Nanobody variants against a bacterial ribonuclease P protein

Target, the ribonuclease P protein component from Alphaproteobacteria: MDRLRQRADFVAAASGPRMASPAFVVQSRPRDDAGPVRVGFTVTKKVGTATERNRVRRRLRELVKRLDVISMRPHHDYVIVGRRAALDRGFETMFNDLRSALSRLERQTPRQPSDPKPHANSRTRSSE

Starting nanobody: QWQLVESGGGLVQAGGSLRLSCTASGRTDDVLGSGWYRQTAGNEREWVAFIYRSGRTEYADSVKGRFTISRDNAKNTVYLQMNSLKPEDTAVYYCARYVLGDDDYWGTYYWGQGTPVTVSS

Computed backbone of the complex, before any changes:
Amino acid sequence: MDRLRQRADFVAAASGPRMASPAFVVQSRPRDDAGPVRVGFTVTKKVGTATERNRVRRRLRELVKRLDVISMRPHHDYVIVGRRAALDRGFETMFNDLRSALSRLERQTPRQPSDPKPHANSRTRSSE
Amino acid sequence: QWQLVESGGGLVQAGGSLRLSCTASGRTDDVLGSGWYRQTAGNEREWVAFIYRSGRTEYADSVKGRFTISRDNAKNTVYLQMNSLKPEDTAVYYCARYVLGDDDYWGTYYWGQGTPVTVSS
Repeated sequence: MDRLRQRADFVAAASGPRMASPAFVVQSRPRDDAGPVRVGFTVTKKVGTATERNRVRRRLRELVKRLDVISMRPHHDYVIVGRRAALDRGFETMFNDLRSALSRLERQTPRQPSDPKPHANSRTRSSE
Repeated sequence: QWQLVESGGGLVQAGGSLRLSCTASGRTDDVLGSGWYRQTAGNEREWVAFIYRSGRTEYADSVKGRFTISRDNAKNTVYLQMNSLKPEDTAVYYCARYVLGDDDYWGTYYWGQGTPVTVSS
């Protein structure tokens, strides 16, 4: 992976669609290639000390690892921007926040013909 | 240091079955998931199947119902069981692992060397 392109891709995602929650912001952008999904994390110095930022990064990584519903598309980048609330917000609450944010982003982003099909019945709020 | 070793490819008649294996060495922490992709000459790699760390699986429409992805975490191995094979499934199959990155880094796809599969009519 080209390190110069890595930085530019983070900047591009920051300019795209986003969904905020108390513990993080999810940013997304489509890419013009046929490549697989990419996930990145950003935790700025405003969040806290180095130890606190490391804790936020660990918790955000664990949320993504546990995701049991795919709302992430191939040919897309997703960036999860940590906020200070991620230090101690309940893990299950953050997990539900992430599922909701990804679902809302998917509804905003037009589906490309080559994208894998999402689960058709996972969108209803009454089933949450 | 990630090394991915695929095996199980070969020549098979249409309607037949193959089981691909992919064994990884190195760290397993921060792996989001593993999957299989395939490529024919002159085309981009096409997603086939993916298994997330949680155990969730997803499949491309073209293989749904015929292919099954699974894993053995003790052996650090991911499998692709391919049944009811068609000539259209002929490709080089690549194992992939997606490892989540640190702050200001994207995750990285690590790719195997590929294992060729030929389905004769």

The site centred on a target strand, Arg38 to Thr42, flanked by helices bearing Gln6 to Phe10 and the basic residues Arg57, Arg61 and Lys65. The nanobody's third binding loop, CDR3, hydrogen-bonded to the strand's backbone and set Leu100 and Trp106 against largely nonpolar patches, while CDR1, CDR2 and the framework met the surrounding surface. Residues are numbered sequentially along each chain, not by an antibody scheme. All structures and effects on binding were computed predictions, not measurements.

The variant Tyr98→Phe/Gly107→Asn was less likely to bind than the starting design, by the model. Both CDR3 residues had hydrogen-bonded to the backbone of target Val39, and the variant could not be placed reliably. Phenylalanine lacks the bonding hydroxyl and asparagine may crowd a close backbone pairing, so either mutation could have been responsible.

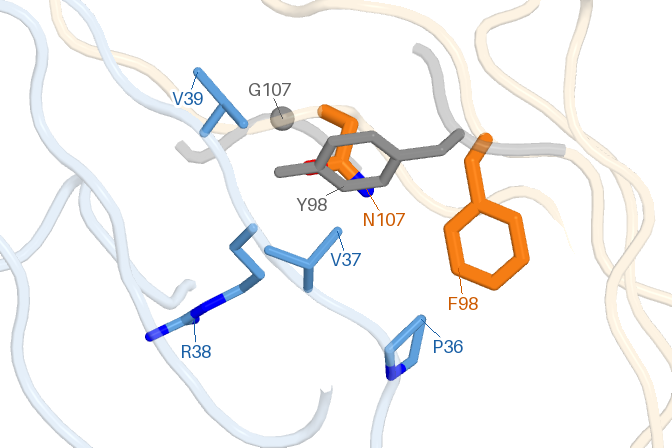
Tyr98→Phe/Gly107→Asn beside target Pro36 to Val39, with old side chains gray, new ones orange and target residues blue. Here and below, any dashes link polar atoms that lie close in one sampled model; some don't hold up in repeat predictions, and the text doesn't count them.

Leu32→Ile/Leu100→Arg was predicted to diminish binding greatly. Leu32 in CDR1 had rested on target Val64, and Leu100 in CDR3 on target Val39, Phe41, Val64 and Lys65. No dependable complex emerged. Arginine would probably fit poorly on a nonpolar patch edged by positive charges, although its effect was not separated from that of the isoleucine.

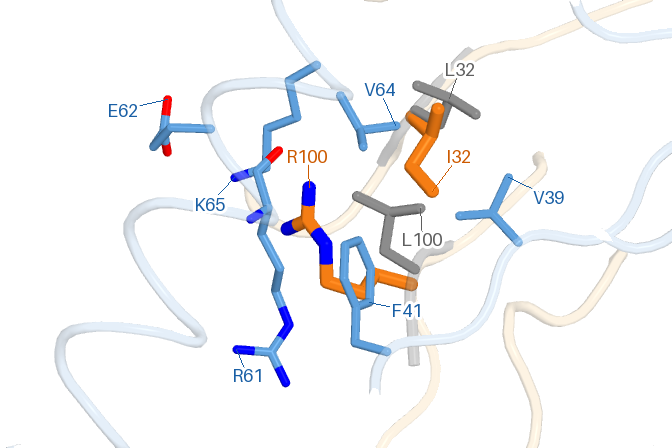
Leu32→Ile/Leu100→Arg overlaid on the earlier pose, near target Val39, Phe41, Val64 and Lys65.

Asp102→Glu/Asp104→Gly, both in CDR3, was predicted to be neutral and was not kept. The salt bridge from Asp102 to target Arg61 gave way to a glancing contact, while Gly104 preserved the backbone hydrogen bond with target Phe41. Neither aspartate side chain therefore appeared essential.

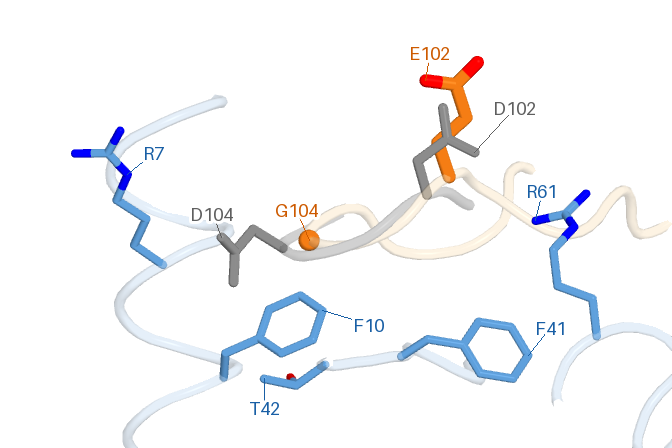
Asp102→Glu/Asp104→Gly with target Phe41, Thr42 and Arg61.

By the score, Tyr98→Arg/Asp102→Asn was far inferior to the starting design. It removed the ring that lay against target Arg38 and Val39, along with the charge paired with target Arg61, and left the binding geometry uncertain. Since that salt bridge had already seemed dispensable, the likelier cause was placing an arginine beside target Arg38.

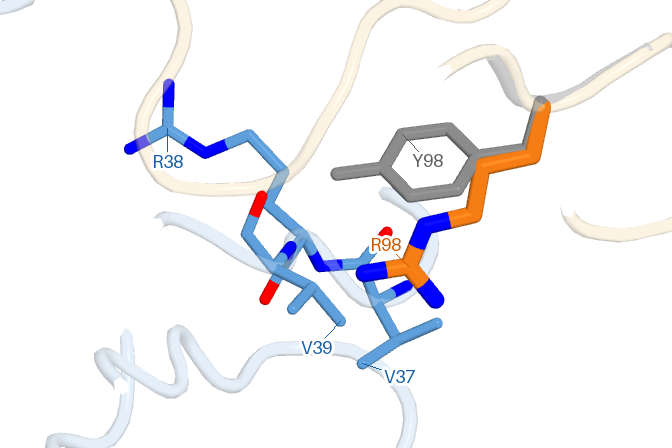
Tyr98→Arg overlaid on the earlier pose, beside target Val37, Arg38 and Val39.

Ser54→Gly/Trp106→Phe was predicted to boost binding and became the current lead. Position 54 in CDR2 only grazed target Asp68 before and after. Phe106 occupied the tryptophan's pocket, among target Gln6, Asp9, Phe10, Arg38 to Gly40, Asp77 and Val79. It no longer reached target Tyr78, and it bonded to Gln6 through its own backbone. The smaller ring may have fitted more easily, though the glycine could also have contributed. The gain came despite loss of the salt bridge from Asp102 to target Arg61.

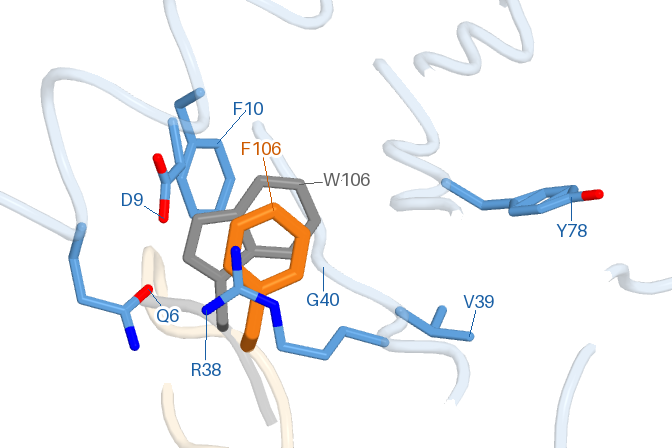
Trp106→Phe among target Gln6, Phe10, Arg38, Val39 and Tyr78.

Glu58→Asp/Asp104→Asn was about as likely to bind as the current lead, by the model, and was set aside. In CDR2, position 58 exchanged target Pro116 for Ile70. Asp104 had only skimmed the target, whereas Asn104 hydrogen-bonded to Phe41 and Thr42. These gains may have been offset as Tyr52 left target Ile70 and Leu100 left target Lys65.

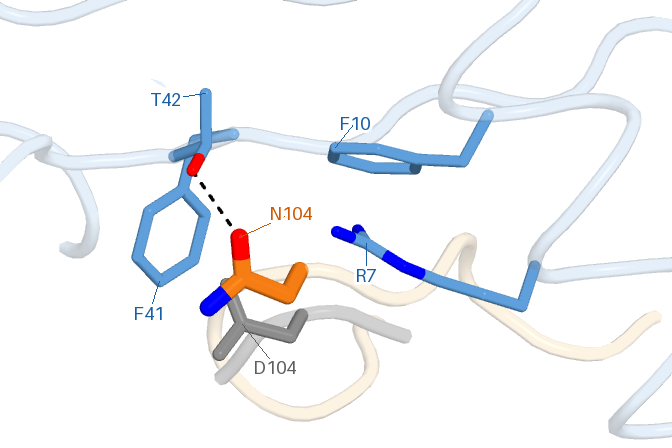
Asp104→Asn with target Arg7, Phe10, Phe41 and Thr42.

Tyr105→Leu/Phe106→Ile was predicted to be strongly deleterious. Tyr105 in CDR3 had lain against target Arg3 and Gln6, hydrogen-bonding to the former, and Phe106 had filled the pocket. Both replacements made only faint contact. The nanobody shifted, bringing framework Trp47 onto target Ala34 to Pro36 while some CDR2 contacts lapsed. A short, branched isoleucine probably could not fill the space of a flat ring.

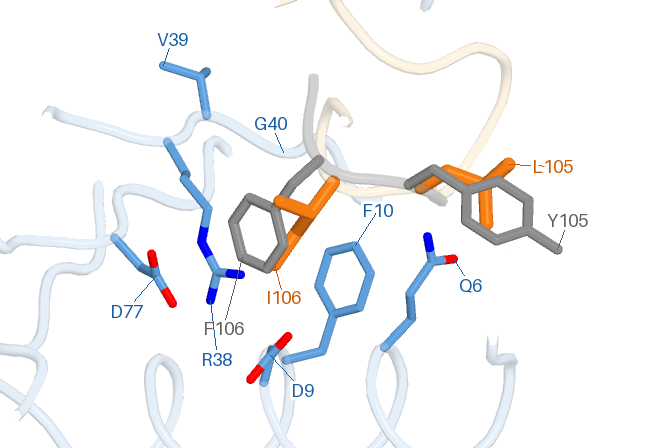
Tyr105→Leu/Phe106→Ile with target Gln6, Phe10, Val39 and Gly40.

With Tyr105→Asn/Phe106→Tyr, the design was inferior to the current lead by the score. Tyr106 lay outside the pocket, against target Arg3 and Arg5, and Asn105 paired with the backbone of target Phe41. The shifted pose gained polar bonds to target Arg61 and Lys65 but lost the packing of Leu32 on target Val64 and of Tyr98 on target Arg38. The pocket may have been unable to accommodate the added hydroxyl.

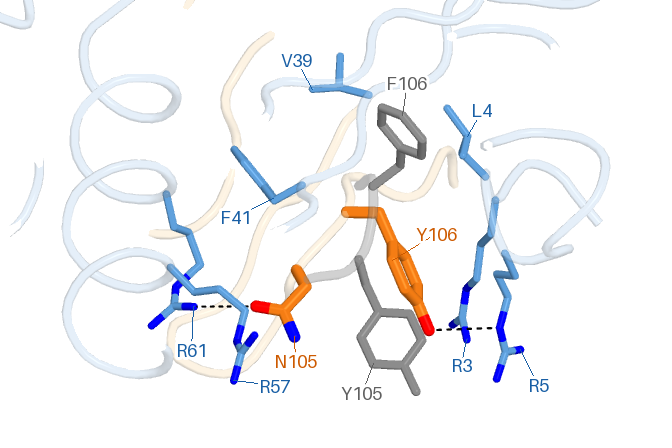
Tyr105→Asn/Phe106→Tyr near target Arg3, Arg5 and Phe41, with the earlier binder overlaid on the new pose.

The model rated Tyr105→Gln/Tyr109→Val much less likely to bind. Besides replacing the ring that met target Arg3 and Gln6, it removed Tyr109, a CDR3 residue that had covered target Pro36 and Val37 and hydrogen-bonded to the Val37 backbone. Valine offers neither that reach nor a hydroxyl, but without a trustworthy structure the cause remained open.

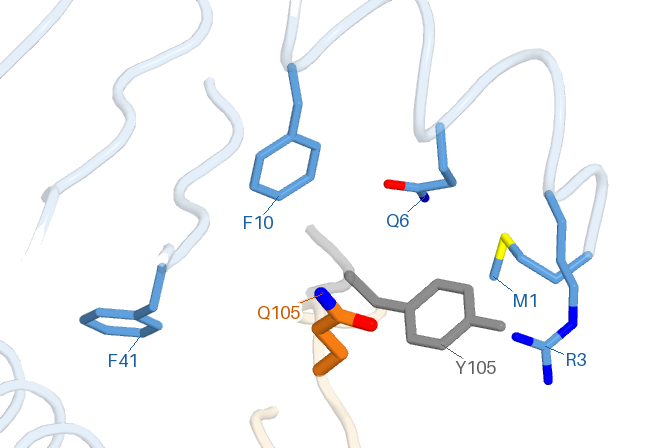
Tyr105→Gln overlaid on the earlier pose, near target Arg3, Gln6 and Phe10.

Phe106→Lys/Tyr109→Ile was predicted to diminish binding sharply. Rings were lost both from the pocket and from the contact with target Pro36 and Val37, and the model found no convincing placement. Burying a lysine charge near target Phe10, Val79 and Arg38 would plausibly be costly, and isoleucine could not supply the tyrosine's hydroxyl.

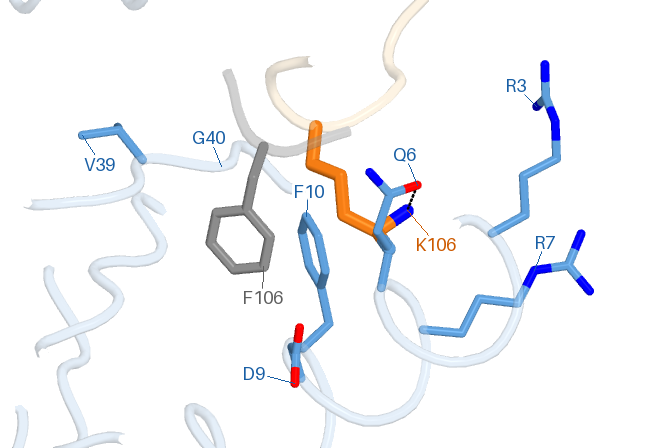
Phe106→Lys with target Gln6, Asp9, Phe10 and Val39.

Tyr52→Ile/Tyr105→Asp proved far inferior by the score. Tyr52 in CDR2 had rested on target Ile70 and Met72, and Tyr105 on target Arg3 and Gln6; the new contacts could not be assigned with confidence. Reduced packing by CDR2 or an ill-suited extra charge in an already acidic CDR3 could each have contributed.

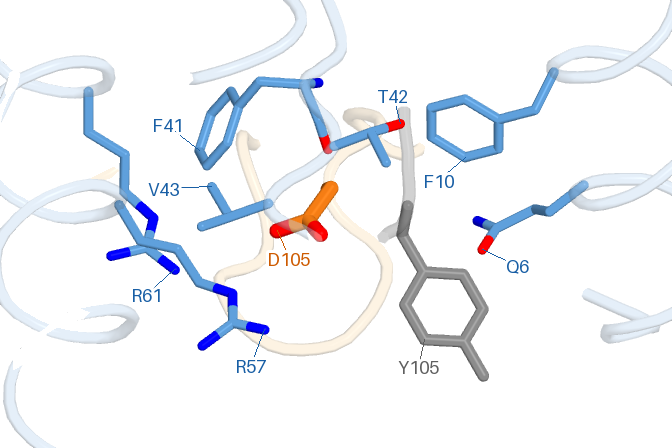
Tyr105→Asp with target Phe41, Thr42, Arg57 and Arg61.

For Gly101→Arg/Phe106→Tyr, the predicted effect was deleterious. Position 101 in CDR3 kept its backbone hydrogen bond to target Arg61, but Tyr106 again sat outside the pocket, now on target Leu4 and Arg5. The pose shifted, and Tyr105 paired with target Phe41. Two displacements with different partner mutations suggested that the pocket disfavored tyrosine, although an arginine near target Arg61 may have added repulsion.

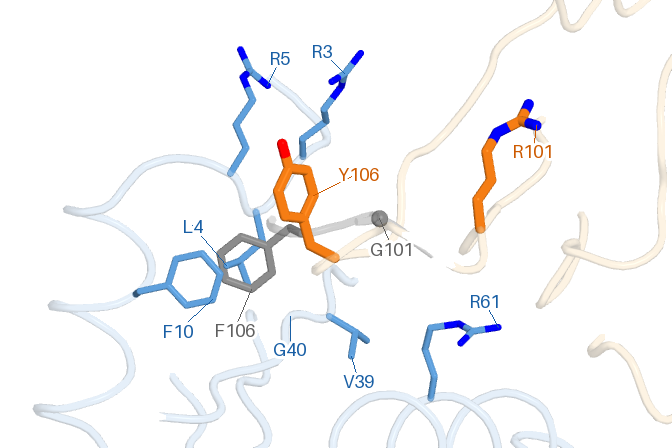
Gly101→Arg/Phe106→Tyr with target Leu4, Arg5, Phe10 and Arg61.

Arg56→Asn/Tyr105→Trp was predicted to leave binding about unchanged, and the current lead stood. Asn56 in CDR2 stayed on target Asp68 and Val69 but gave up His119. Trp105 still lay against target Arg3 and Gln6, without the hydrogen bond to Arg3. Neither lost contact seemed to matter much.

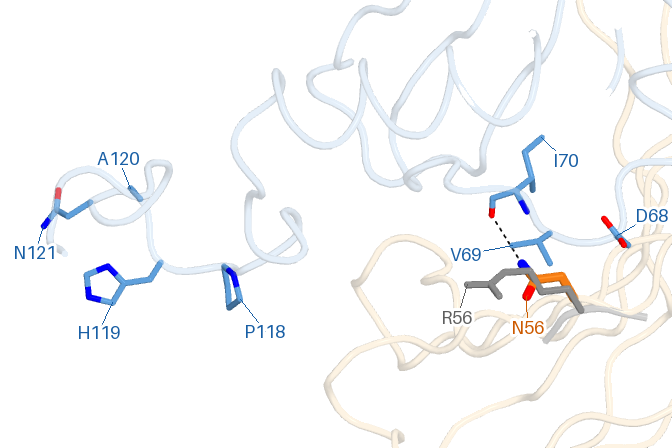
Arg56→Asn with target Asp68, Val69 and His119.

Gly54→Asn/Phe106→Ile made the nanobody far less likely to bind, by the model. Gly54 had merely brushed target Asp68, whereas Phe106 had been enclosed by the pocket, and the variant had no reliable orientation. The result matched the earlier isoleucine variant and pointed to loss of the ring, though a change in CDR2 shape was not excluded.

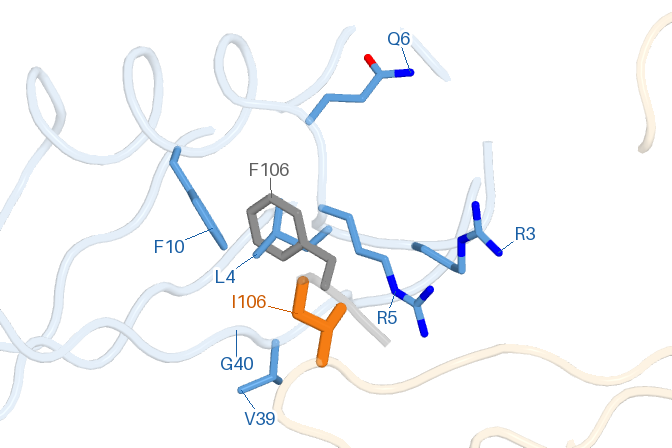
Phe106→Ile with target Gln6, Phe10, Val39 and Gly40.

Asp104→Asn/Tyr105→Gly was predicted to be beneficial and was carried forward. Where Asp104 had made little contact, Asn104 lay against target Thr42 and hydrogen-bonded to Arg57 and the Val43 backbone. Gly105 gave up target Arg3 and Gln6 for a backbone pairing with Phe41. Elsewhere, Arg56 gained a bond to the backbone of target Val69, while Phe106 lost its bond to target Gln6, Tyr52 left target Ile70 and Asp103 packed less closely on target Arg57. Because Asn104 had brought no gain alongside Asp58, glycine's flexibility may have been what let the loop settle along the strand, but glycine was never tested there alone.

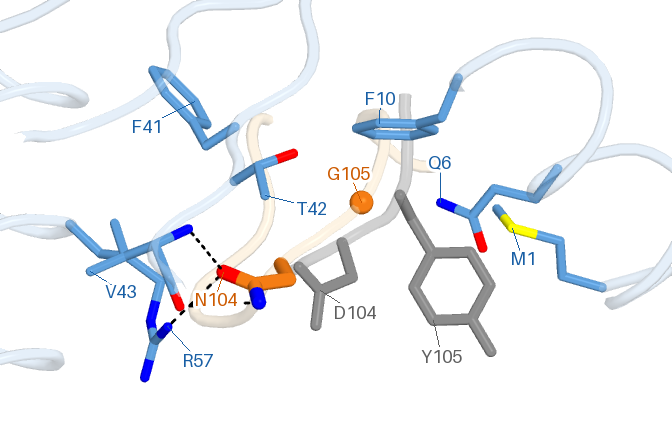
Asp104→Asn/Tyr105→Gly with target Phe41, Thr42, Val43 and Arg57.

The best design carried Ser54→Gly/Asp104→Asn/Tyr105→Gly/Trp106→Phe. It was far superior to the starting nanobody by the score, and its interface was predicted with moderate confidence.

Final sequence: QWQLVESGGGLVQAGGSLRLSCTASGRTDDVLGSGWYRQTAGNEREWVAFIYRGGRTEYADSVKGRFTISRDNAKNTVYLQMNSLKPEDTAVYYCARYVLGDDNGFGTYYWGQGTPVTVSS

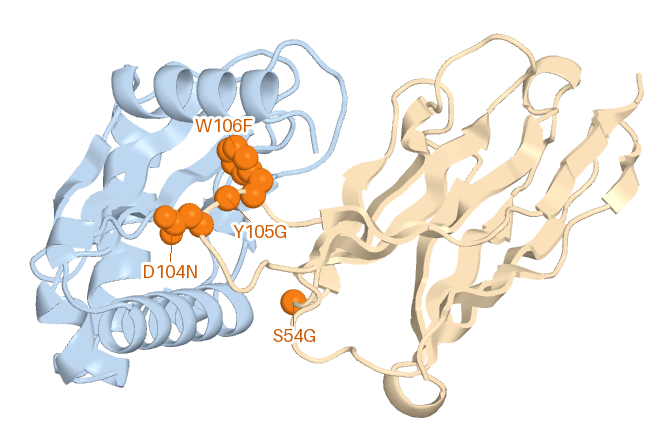
The final complex, with the target pale blue, the binder pale orange and side chains that differ from the start as orange spheres.

Overall, the predictions favored a CDR3 that ran along the target strand, with Gly105 and Gly107 pairing with the backbones of target Phe41 and Val39, and a polar Asn104 reaching target Val43 and Arg57. They favored phenylalanine at binder position 106, in the pocket by target Phe10 and Val79. Tryptophan also occupied that pocket, whereas every variant with isoleucine, tyrosine or lysine there fared worse. The preferred designs kept Tyr98, whose ring and hydroxyl suited target Arg38 and Val39, and a nonpolar Leu100 against target Phe41 and Val64. In the final model, the binder's Asp30 and Asp103 complemented target Lys65 and Arg57, though neither was varied.

The predictions argued against positive charge at binder positions 98, 100, 101 and 106, all near basic target residues, and against exchanging Tyr52 or Tyr109 for branched aliphatic residues, even though Tyr109 was not among the final contacts. Binder positions 56, 58 and 102 tolerated the polar replacements tried. Because every variant carried two mutations, these preferences for single positions remain inferences.